Q: An aromatic ring, a phenylalanine on one of the strands, lies in the binding site of this target, a bacterial HypC/HybG/HupF family hydrogenase formation chaperone.

The target sequence is: MCLAIPGKLIAISQEHGLKMGSVDISGSVTRACLEYVPDIQVGQYTIVHAGFALKIIDEAEAAESMRVWNELLRAEAEERSARERR

The starting minibinder, 74 residues long, is: HNLFPKFSAREARRLLRERFEFLRDLYLATGHSAEKGLRLVRYFLSGFLEVNPGARRDVRRFERDFREFLRRQQ

Modelled complex:
Amino acid sequence: MCLAIPGKLIAISQEHGLKMGSVDISGSVTRACLEYVPDIQVGQYTIVHAGFALKIIDEAEAAESMRVWNELLRAEAEERSARERR
Amino acid sequence: HNLFPKFSAREARRLLRERFEFLRDLYLATGHSAEKGLRLVRYFLSGFLEVNPGARRDVRRFERDFREFLRRQQ
């Protein structure tokens, strides 16, 4: 279960010949390699998987991805709670 | 804390196999040079080893196998 998670690029740096970025994912900052999205700019949103940013998405796409993600988490929590109540 | 490896040896080996296929497929789809492809693999392996310090032999094998894959593409 390797869901791609949207995040906002907040910084770019070069490390060992690779373009790297700091990506804000729901308030948590993680590092991601940007070499598959060489044209990405600070302030743009991206999808991160396995330590790599894989595509540039717009703000609407990022918000929709987060909404879907949140709905899935909410539904899973409700199903678990209903099972526990009997 | 950081005293536990993130994965058991079996889990780490399985994850590395899945990541090999992922990184191989990305290399084939993006047209990067062999040199750049290897650099990206080394970035991944460095991060993996940092979290899984007991996986050094598996990481070396991964890199060796990816180099062989790259040679066959030329």
């Amino acid at each position: 279960m390797c869901l791609a998670i949207p995040g906002k690029l907040i910084a770019i740096s070069q490390e060992h010949g690779l373009k790297m970025g700091s990506v804000d994912i729901s308030g948590s900052v993680t590092r991601a390699c940007l070499e598959y999205v060489p044209d990405i700019q600070v302030g743009q949103y991206t999808i991160v998987h396995a330590g790599f940013a894989l595509k540039i998405i717009d703000e609407a796409e990022a918000a929709e991805s987060m909404r879907v993600w949140n709905e899935l988490l909410r539904a899973e929590a409700e199903e678990r709670s209903a099972r526990e109540r009997r | 804390h950081n005293l536990f490896p993130k994965f058991s040896a079996r889990e780490a080996r399985r994850l590395l196999r899945e990541r090999f296929e992922f990184l191989r497929d990305l290399y084939l789809a993006t047209g990067h040079s062999a040199e750049k492809g290897l650099r990206l693999v080394r970035y991944f392996l460095s991060g993996f080893l940092e979290v899984n310090p007991g996986a050094r032999r598996d990481v070396r094998r991964f890199e060796r196998d990816f180099r062989e894959f790259l040679r066959r593409q030329q």

How do they meet?

A: Every structure and outcome here is predicted, and nothing comes from measurement. Two binder helices cover that ring, Phe52, and nearby target residues including Leu18, Glu35 and Tyr36. Each variant makes replacements in the template, the best binder so far, and is compared with it.

Q: Is this binder improved by lysine 36 to glycine with tyrosine 43 to asparagine?

A: It appears not; predicted binding is far worse. In the template's second helix, Lys36 forms a salt bridge with target Glu35, while Tyr43 nestles among target Leu18, Met20, Cys33 and Phe52 and hydrogen-bonds to the Gly51 backbone. The variant cannot be placed reliably, plausibly because both side chains are too small.

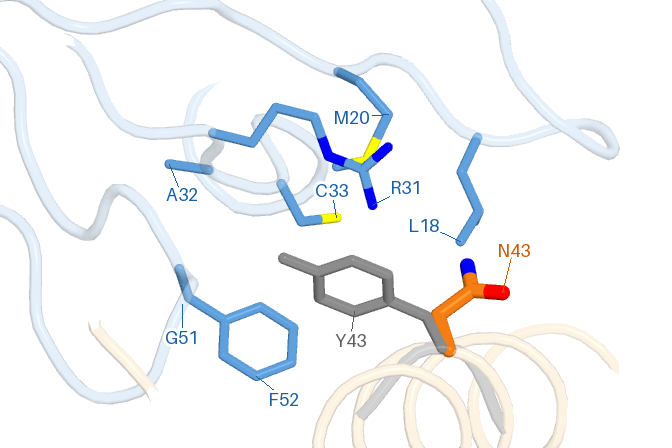
Tyrosine 43 to asparagine, overlaid on the template's pose, shows the old side chain gray, the new orange, and target residues including Leu18, Met20 and Phe52 blue. In every panel, a dashed line is a polar contact in that particular model; the text goes by what most predictions agree on, which may be fewer bonds.

Q: Suppose someone changes leucine 23 to isoleucine and tyrosine 43 to phenylalanine. Is that an upgrade?

A: No, a large predicted downgrade, with no dependable pose. Leu23, in the binder's first helix, touches target Phe52, and isoleucine branches differently. Phenylalanine keeps the ring of binder Tyr43 but lacks its hydrogen-bonding hydroxyl. Either change could be responsible.

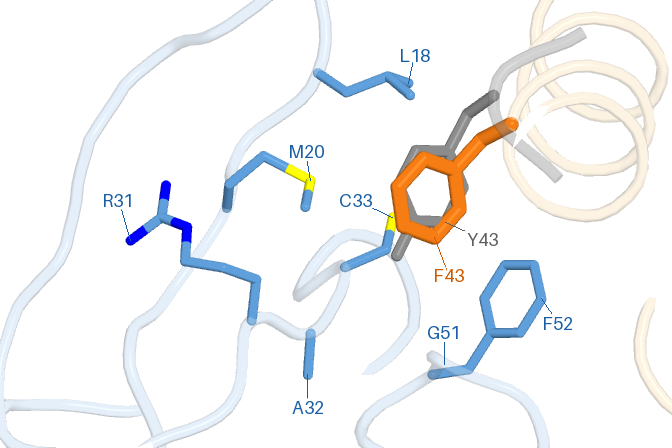
Tyrosine 43 to phenylalanine is shown with target Cys33, Gly51 and Phe52.

Q: Would leucine 26 to alanine with phenylalanine 44 to tryptophan disrupt binding?

A: Yes, modelled binding is worse. Binder Leu26 rests against target Tyr36, and binder Phe44 against target Phe52. Alanine may leave a gap and tryptophan may crowd, but the variant's placement is uncertain.

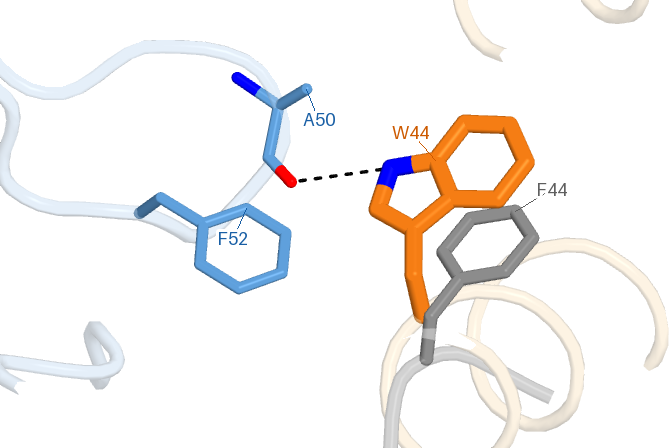
Phenylalanine 44 to tryptophan appears beside target Ala50 and Phe52.

Q: Is the binder improved by lysine 36 to threonine alone?

A: It appears not; predicted binding worsens greatly, and no clear pose emerges. Threonine is short, uncharged and less suited to a helix, so losing the salt bridge to target Glu35 is a likely cause.

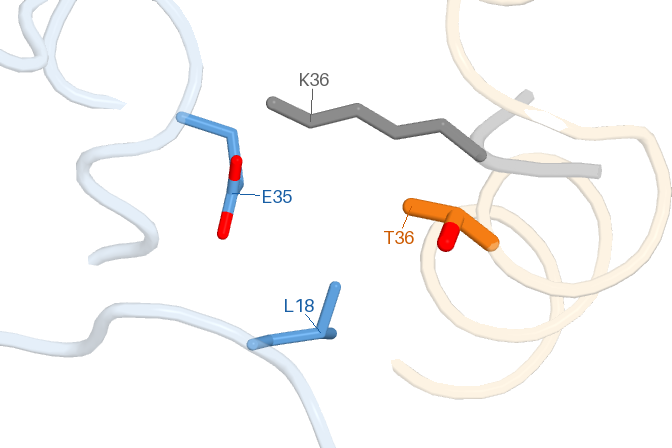
Lysine 36 to threonine is shown with target Leu18 and Glu35.

Q: Suppose we change histidine 32 to tyrosine and tyrosine 43 to histidine. An upgrade?

A: No, a steep computed downgrade, without a trustworthy pose. His32, in the loop between the binder's helices, originally touches target Tyr36. Histidine's smaller, more polar ring may fill the place of binder Tyr43 poorly, though the two effects cannot be separated.

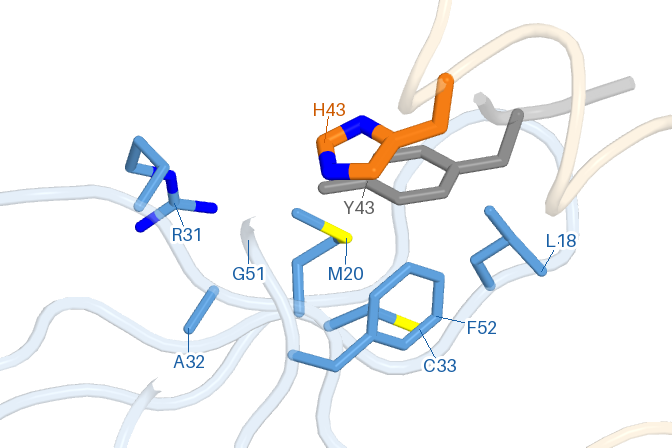
Tyrosine 43 to histidine appears among target Leu18, Met20 and Phe52.

Q: Would leucine 26 to valine with leucine 40 to valine disrupt binding?

A: Yes, binding is predicted to weaken, and the pose becomes doubtful. Both leucines meet target Tyr36, and binder Leu40 also reaches target Leu18, Glu35 and Phe52. Valine is shorter and less comfortable in helices, which may loosen this packing.

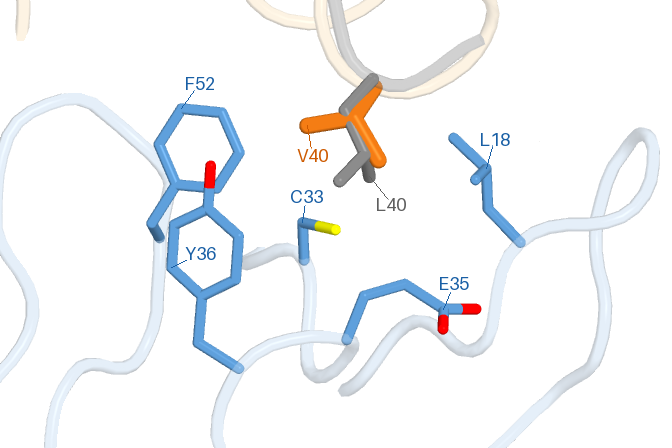
Leucine 40 to valine is shown with target Leu18, Glu35, Tyr36 and Phe52.

Q: Is the binder improved by tyrosine 43 to leucine with phenylalanine 44 to leucine?

A: It appears not; modelled binding is far worse, with no settled arrangement. Both original rings contact target Phe52. Leucine is also hydrophobic, so shape or the tyrosine's hydrogen bond probably matters too.

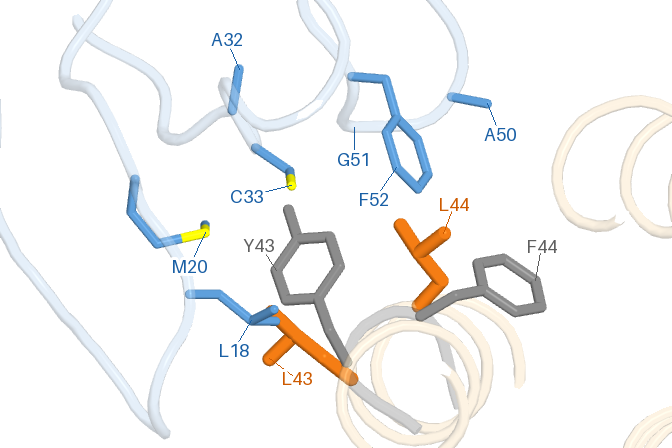
Tyrosine 43 to leucine and phenylalanine 44 to leucine appear with target Met20, Ala50 and Phe52.

Q: Suppose the replacements are tyrosine 27 to histidine and arginine 39 to alanine. Is that an upgrade?

A: No, a predicted downgrade, with uncertain placement. Binder Arg39 lies against target Leu18, which alanine probably cannot reach. Binder Tyr27 makes no lasting target contact, though it could contribute indirectly.

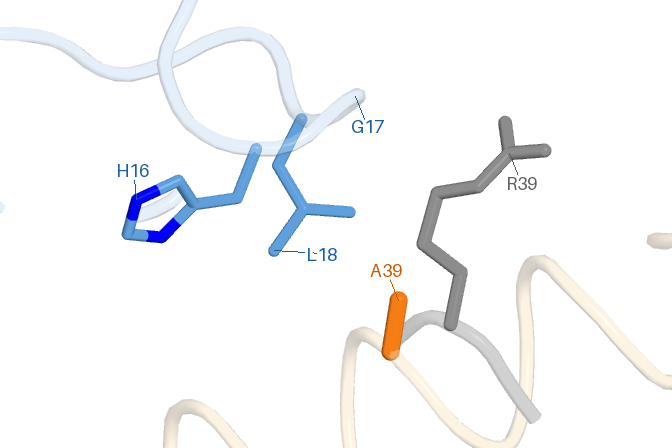
Arginine 39 to alanine is shown with target His16, Gly17 and Leu18.

Q: Would leucine 26 to methionine disrupt binding?

A: No, it enhances predicted binding, and this variant becomes the template. Met26 keeps the contact with target Tyr36, where its flexible, unbranched chain may fit better. Binder Phe22 trades target His49 for Tyr36, and binder Arg39 picks up target Gly17.

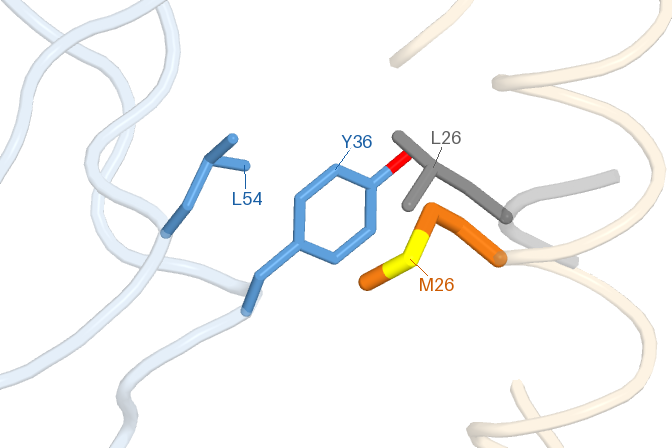
Leucine 26 to methionine appears beside target Tyr36 and Leu54.

Q: Is this binder improved by aspartate 25 to glutamate with alanine 34 to serine?

A: It appears not; computed binding is far worse. Neither helical position steadily touches the target, before or after. Binder Phe22 loses target Tyr36, but the contacts do not explain so large a drop.

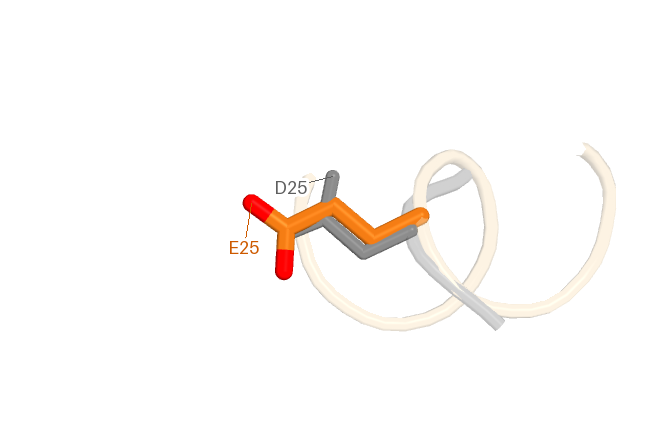
Aspartate 25 to glutamate is shown with no target residue close enough to draw.

Q: Suppose someone changes histidine 32 to asparagine and tyrosine 43 to aspartate. An upgrade?

A: No, a large predicted downgrade, leaving no reliable pose. Binder His32 touches target Glu35 and Tyr36, which asparagine may cover less well. Aspartate would put a charge in the largely hydrophobic place of binder Tyr43, probably at a cost.

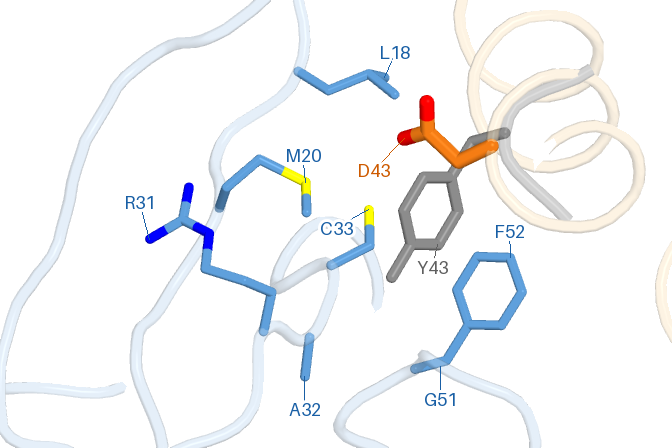
Tyrosine 43 to aspartate is overlaid on the template's pose near target Leu18, Met20 and Phe52.

Q: Would leucine 23 to lysine with phenylalanine 48 to aspartate disrupt binding?

A: Yes, severely in the prediction, and the pose is unresolved. Lysine brings charge to where binder Leu23 meets target Phe52. Binder Phe48 has no steady target contact, so aspartate there might instead unsettle the fold.

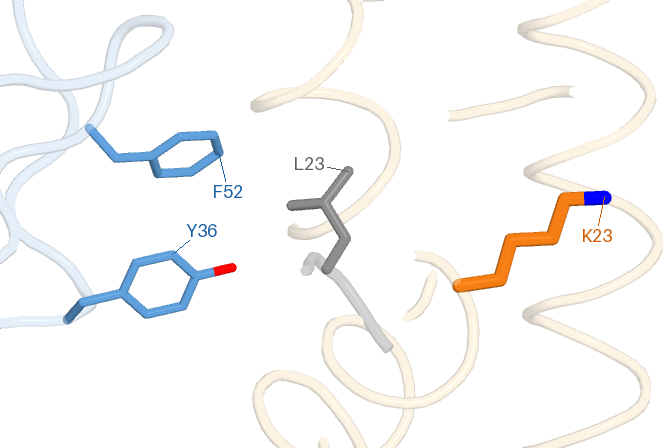
Leucine 23 to lysine is overlaid on the template's pose beside target Tyr36 and Phe52.

Q: Is the binder improved by leucine 3 to phenylalanine with leucine 15 to tyrosine?

A: It appears so; predicted binding improves, and both replacements join the template. Neither leucine holds a target contact. Phe3, in the binder's opening loop, now reaches target Ile25, Thr30, Val48, Ala50 and Gly51, while binder Tyr15 only grazes Ala50. Covering this mostly nonpolar patch may help, but neither replacement is tested alone.

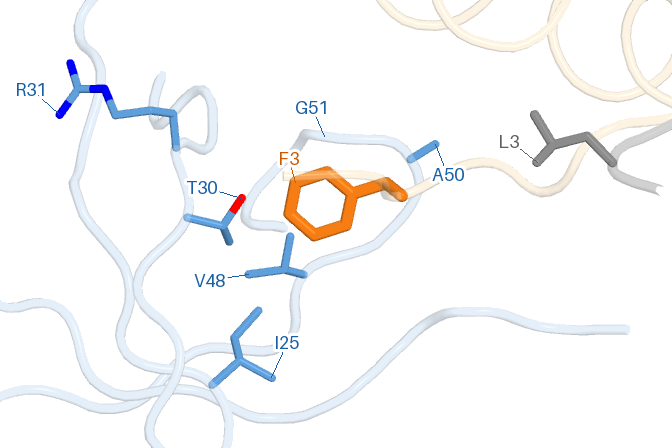
Leucine 3 to phenylalanine appears with target Ile25, Thr30 and Val48, the old binder overlaid on the new pose.

Q: Suppose we change lysine 36 to arginine and arginine 39 to histidine. Is that an upgrade?

A: No, a large modelled downgrade. Arg36 keeps the salt bridge to target Glu35 and adds a hydrogen bond to the Gly17 backbone. Binder His39 keeps target Leu18, touches Gly17 and bonds to the His16 backbone. Binder Phe22 shifts from target Tyr36 to His49. These contacts leave the loss unexplained.

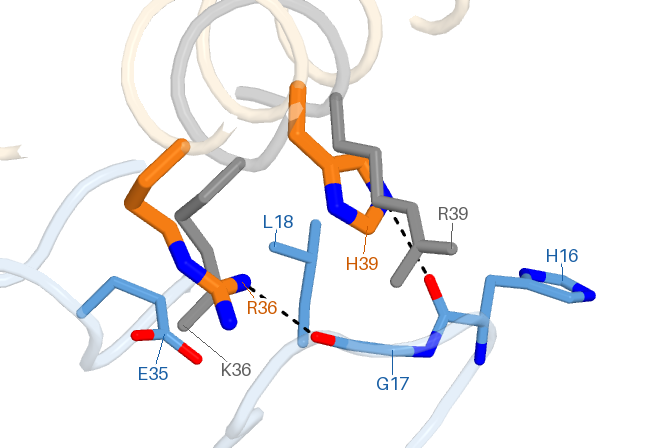
Lysine 36 to arginine and arginine 39 to histidine appear with target His16, Gly17, Leu18 and Glu35.

Q: Would tyrosine 15 to leucine with phenylalanine 22 to isoleucine disrupt binding?

A: Yes, predicted binding falls sharply. Binder position 15 loses its faint touch on target Ala50, and position 22 loses target Tyr36, perhaps for lack of reach. Binder Leu23 picks up Tyr36, but binder Phe3 lets go of target Ala50 and Gly51.

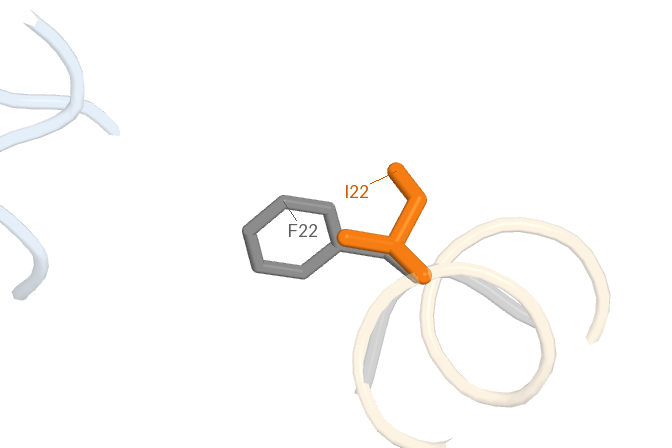
Phenylalanine 22 to isoleucine is shown with the old binder overlaid on the new pose and no target residue near enough to draw.

Q: Is the binder improved by arginine 39 to methionine with leucine 40 to arginine?

A: It appears not; computed binding is far worse, with no convincing placement. Both original residues touch target Leu18, and binder Leu40 also meets target Glu35 and Tyr36. A long, charged arginine may fit that space poorly, although methionine could share the blame.

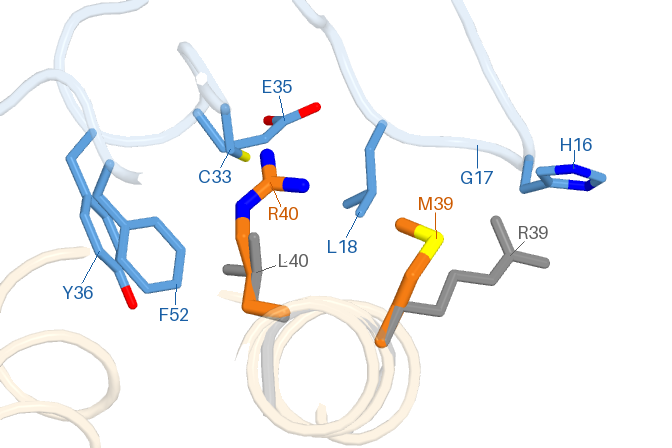
Arginine 39 to methionine and leucine 40 to arginine are overlaid on the template's pose near target Leu18, Glu35 and Tyr36.

Q: Suppose the replacements are phenylalanine 3 to tryptophan and arginine 19 to aspartate. An upgrade?

A: Yes, a predicted upgrade, and both enter the template. The larger Trp3 keeps the phenylalanine's contacts, adds target Ile5 and Arg31, and hydrogen-bonds to the Arg31 backbone. In the binder's first helix, Arg19 only brushes target His49 and Ala50, whereas Asp19 hydrogen-bonds to His49. Binder Phe22 exchanges target Tyr36 for His49 and Phe52, and binder Arg39 bonds to the target's His16 backbone. Either replacement, or both, may supply the gain.

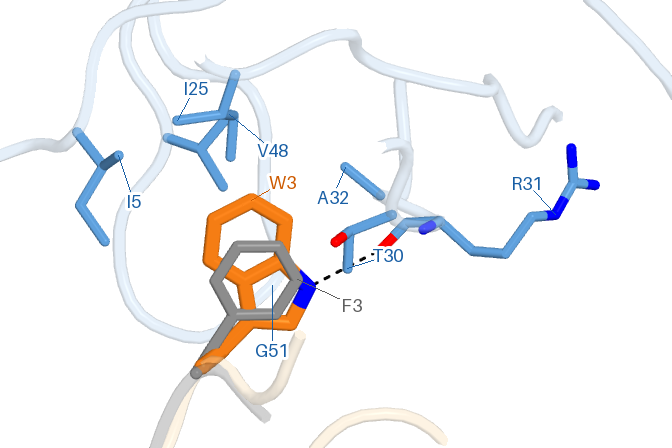
Phenylalanine 3 to tryptophan appears among target Ile5, Ile25, Thr30, Arg31 and Val48.

Q: Would phenylalanine 4 to aspartate with phenylalanine 44 to serine disrupt binding?

A: Yes, modelled binding is worse. Both binder positions lose target Ala50, though Ser44 still touches target Phe52. Binder Phe22 regains target Tyr36, but binder Trp3 loses target Ile25, Thr30 and its bond to Arg31, suggesting that one or both rings help seat it.

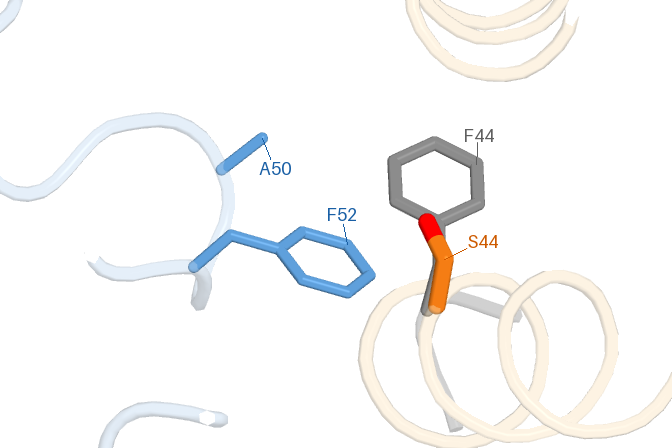
Phenylalanine 44 to serine is shown beside target Ala50 and Phe52.

Q: Which design is best overall?

A: The template carrying Trp3, Tyr15, Asp19 and Met26, which has a confidently modelled interface and is predicted to bind far better than the start.

Its sequence is: HNWFPKFSAREARRYLREDFEFLRDMYLATGHSAEKGLRLVRYFLSGFLEVNPGARRDVRRFERDFREFLRRQQ

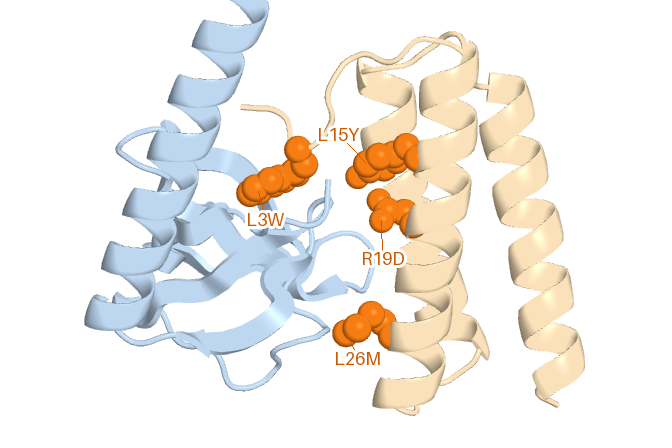
The whole final complex shows the target pale blue and the binder pale orange, with side chains that differ from the start as orange spheres.

Q: What does this target want from a binder?

A: The predictions favor hydrophobic cover for target Phe52, supplied by binder Phe22, Leu23, Leu40, Tyr43 and Phe44. Tyr43 combines a ring with hydrogen bonds to the target backbone, and every variant replacing it fares far worse, though always alongside another replacement. Single replacements support lysine at binder position 36, facing target Glu35, and methionine at 26, against target Tyr36. Paired ones favor a large aromatic at binder position 3, over target Ile25 and Val48, and aspartate at 19, beside target His49.

The predictions argue against shrinking the interface rings or putting charge at binder positions 23, 40 and 43. They also counsel caution with conservative replacements, which can lower expected binding even away from the interface or when contacts are added.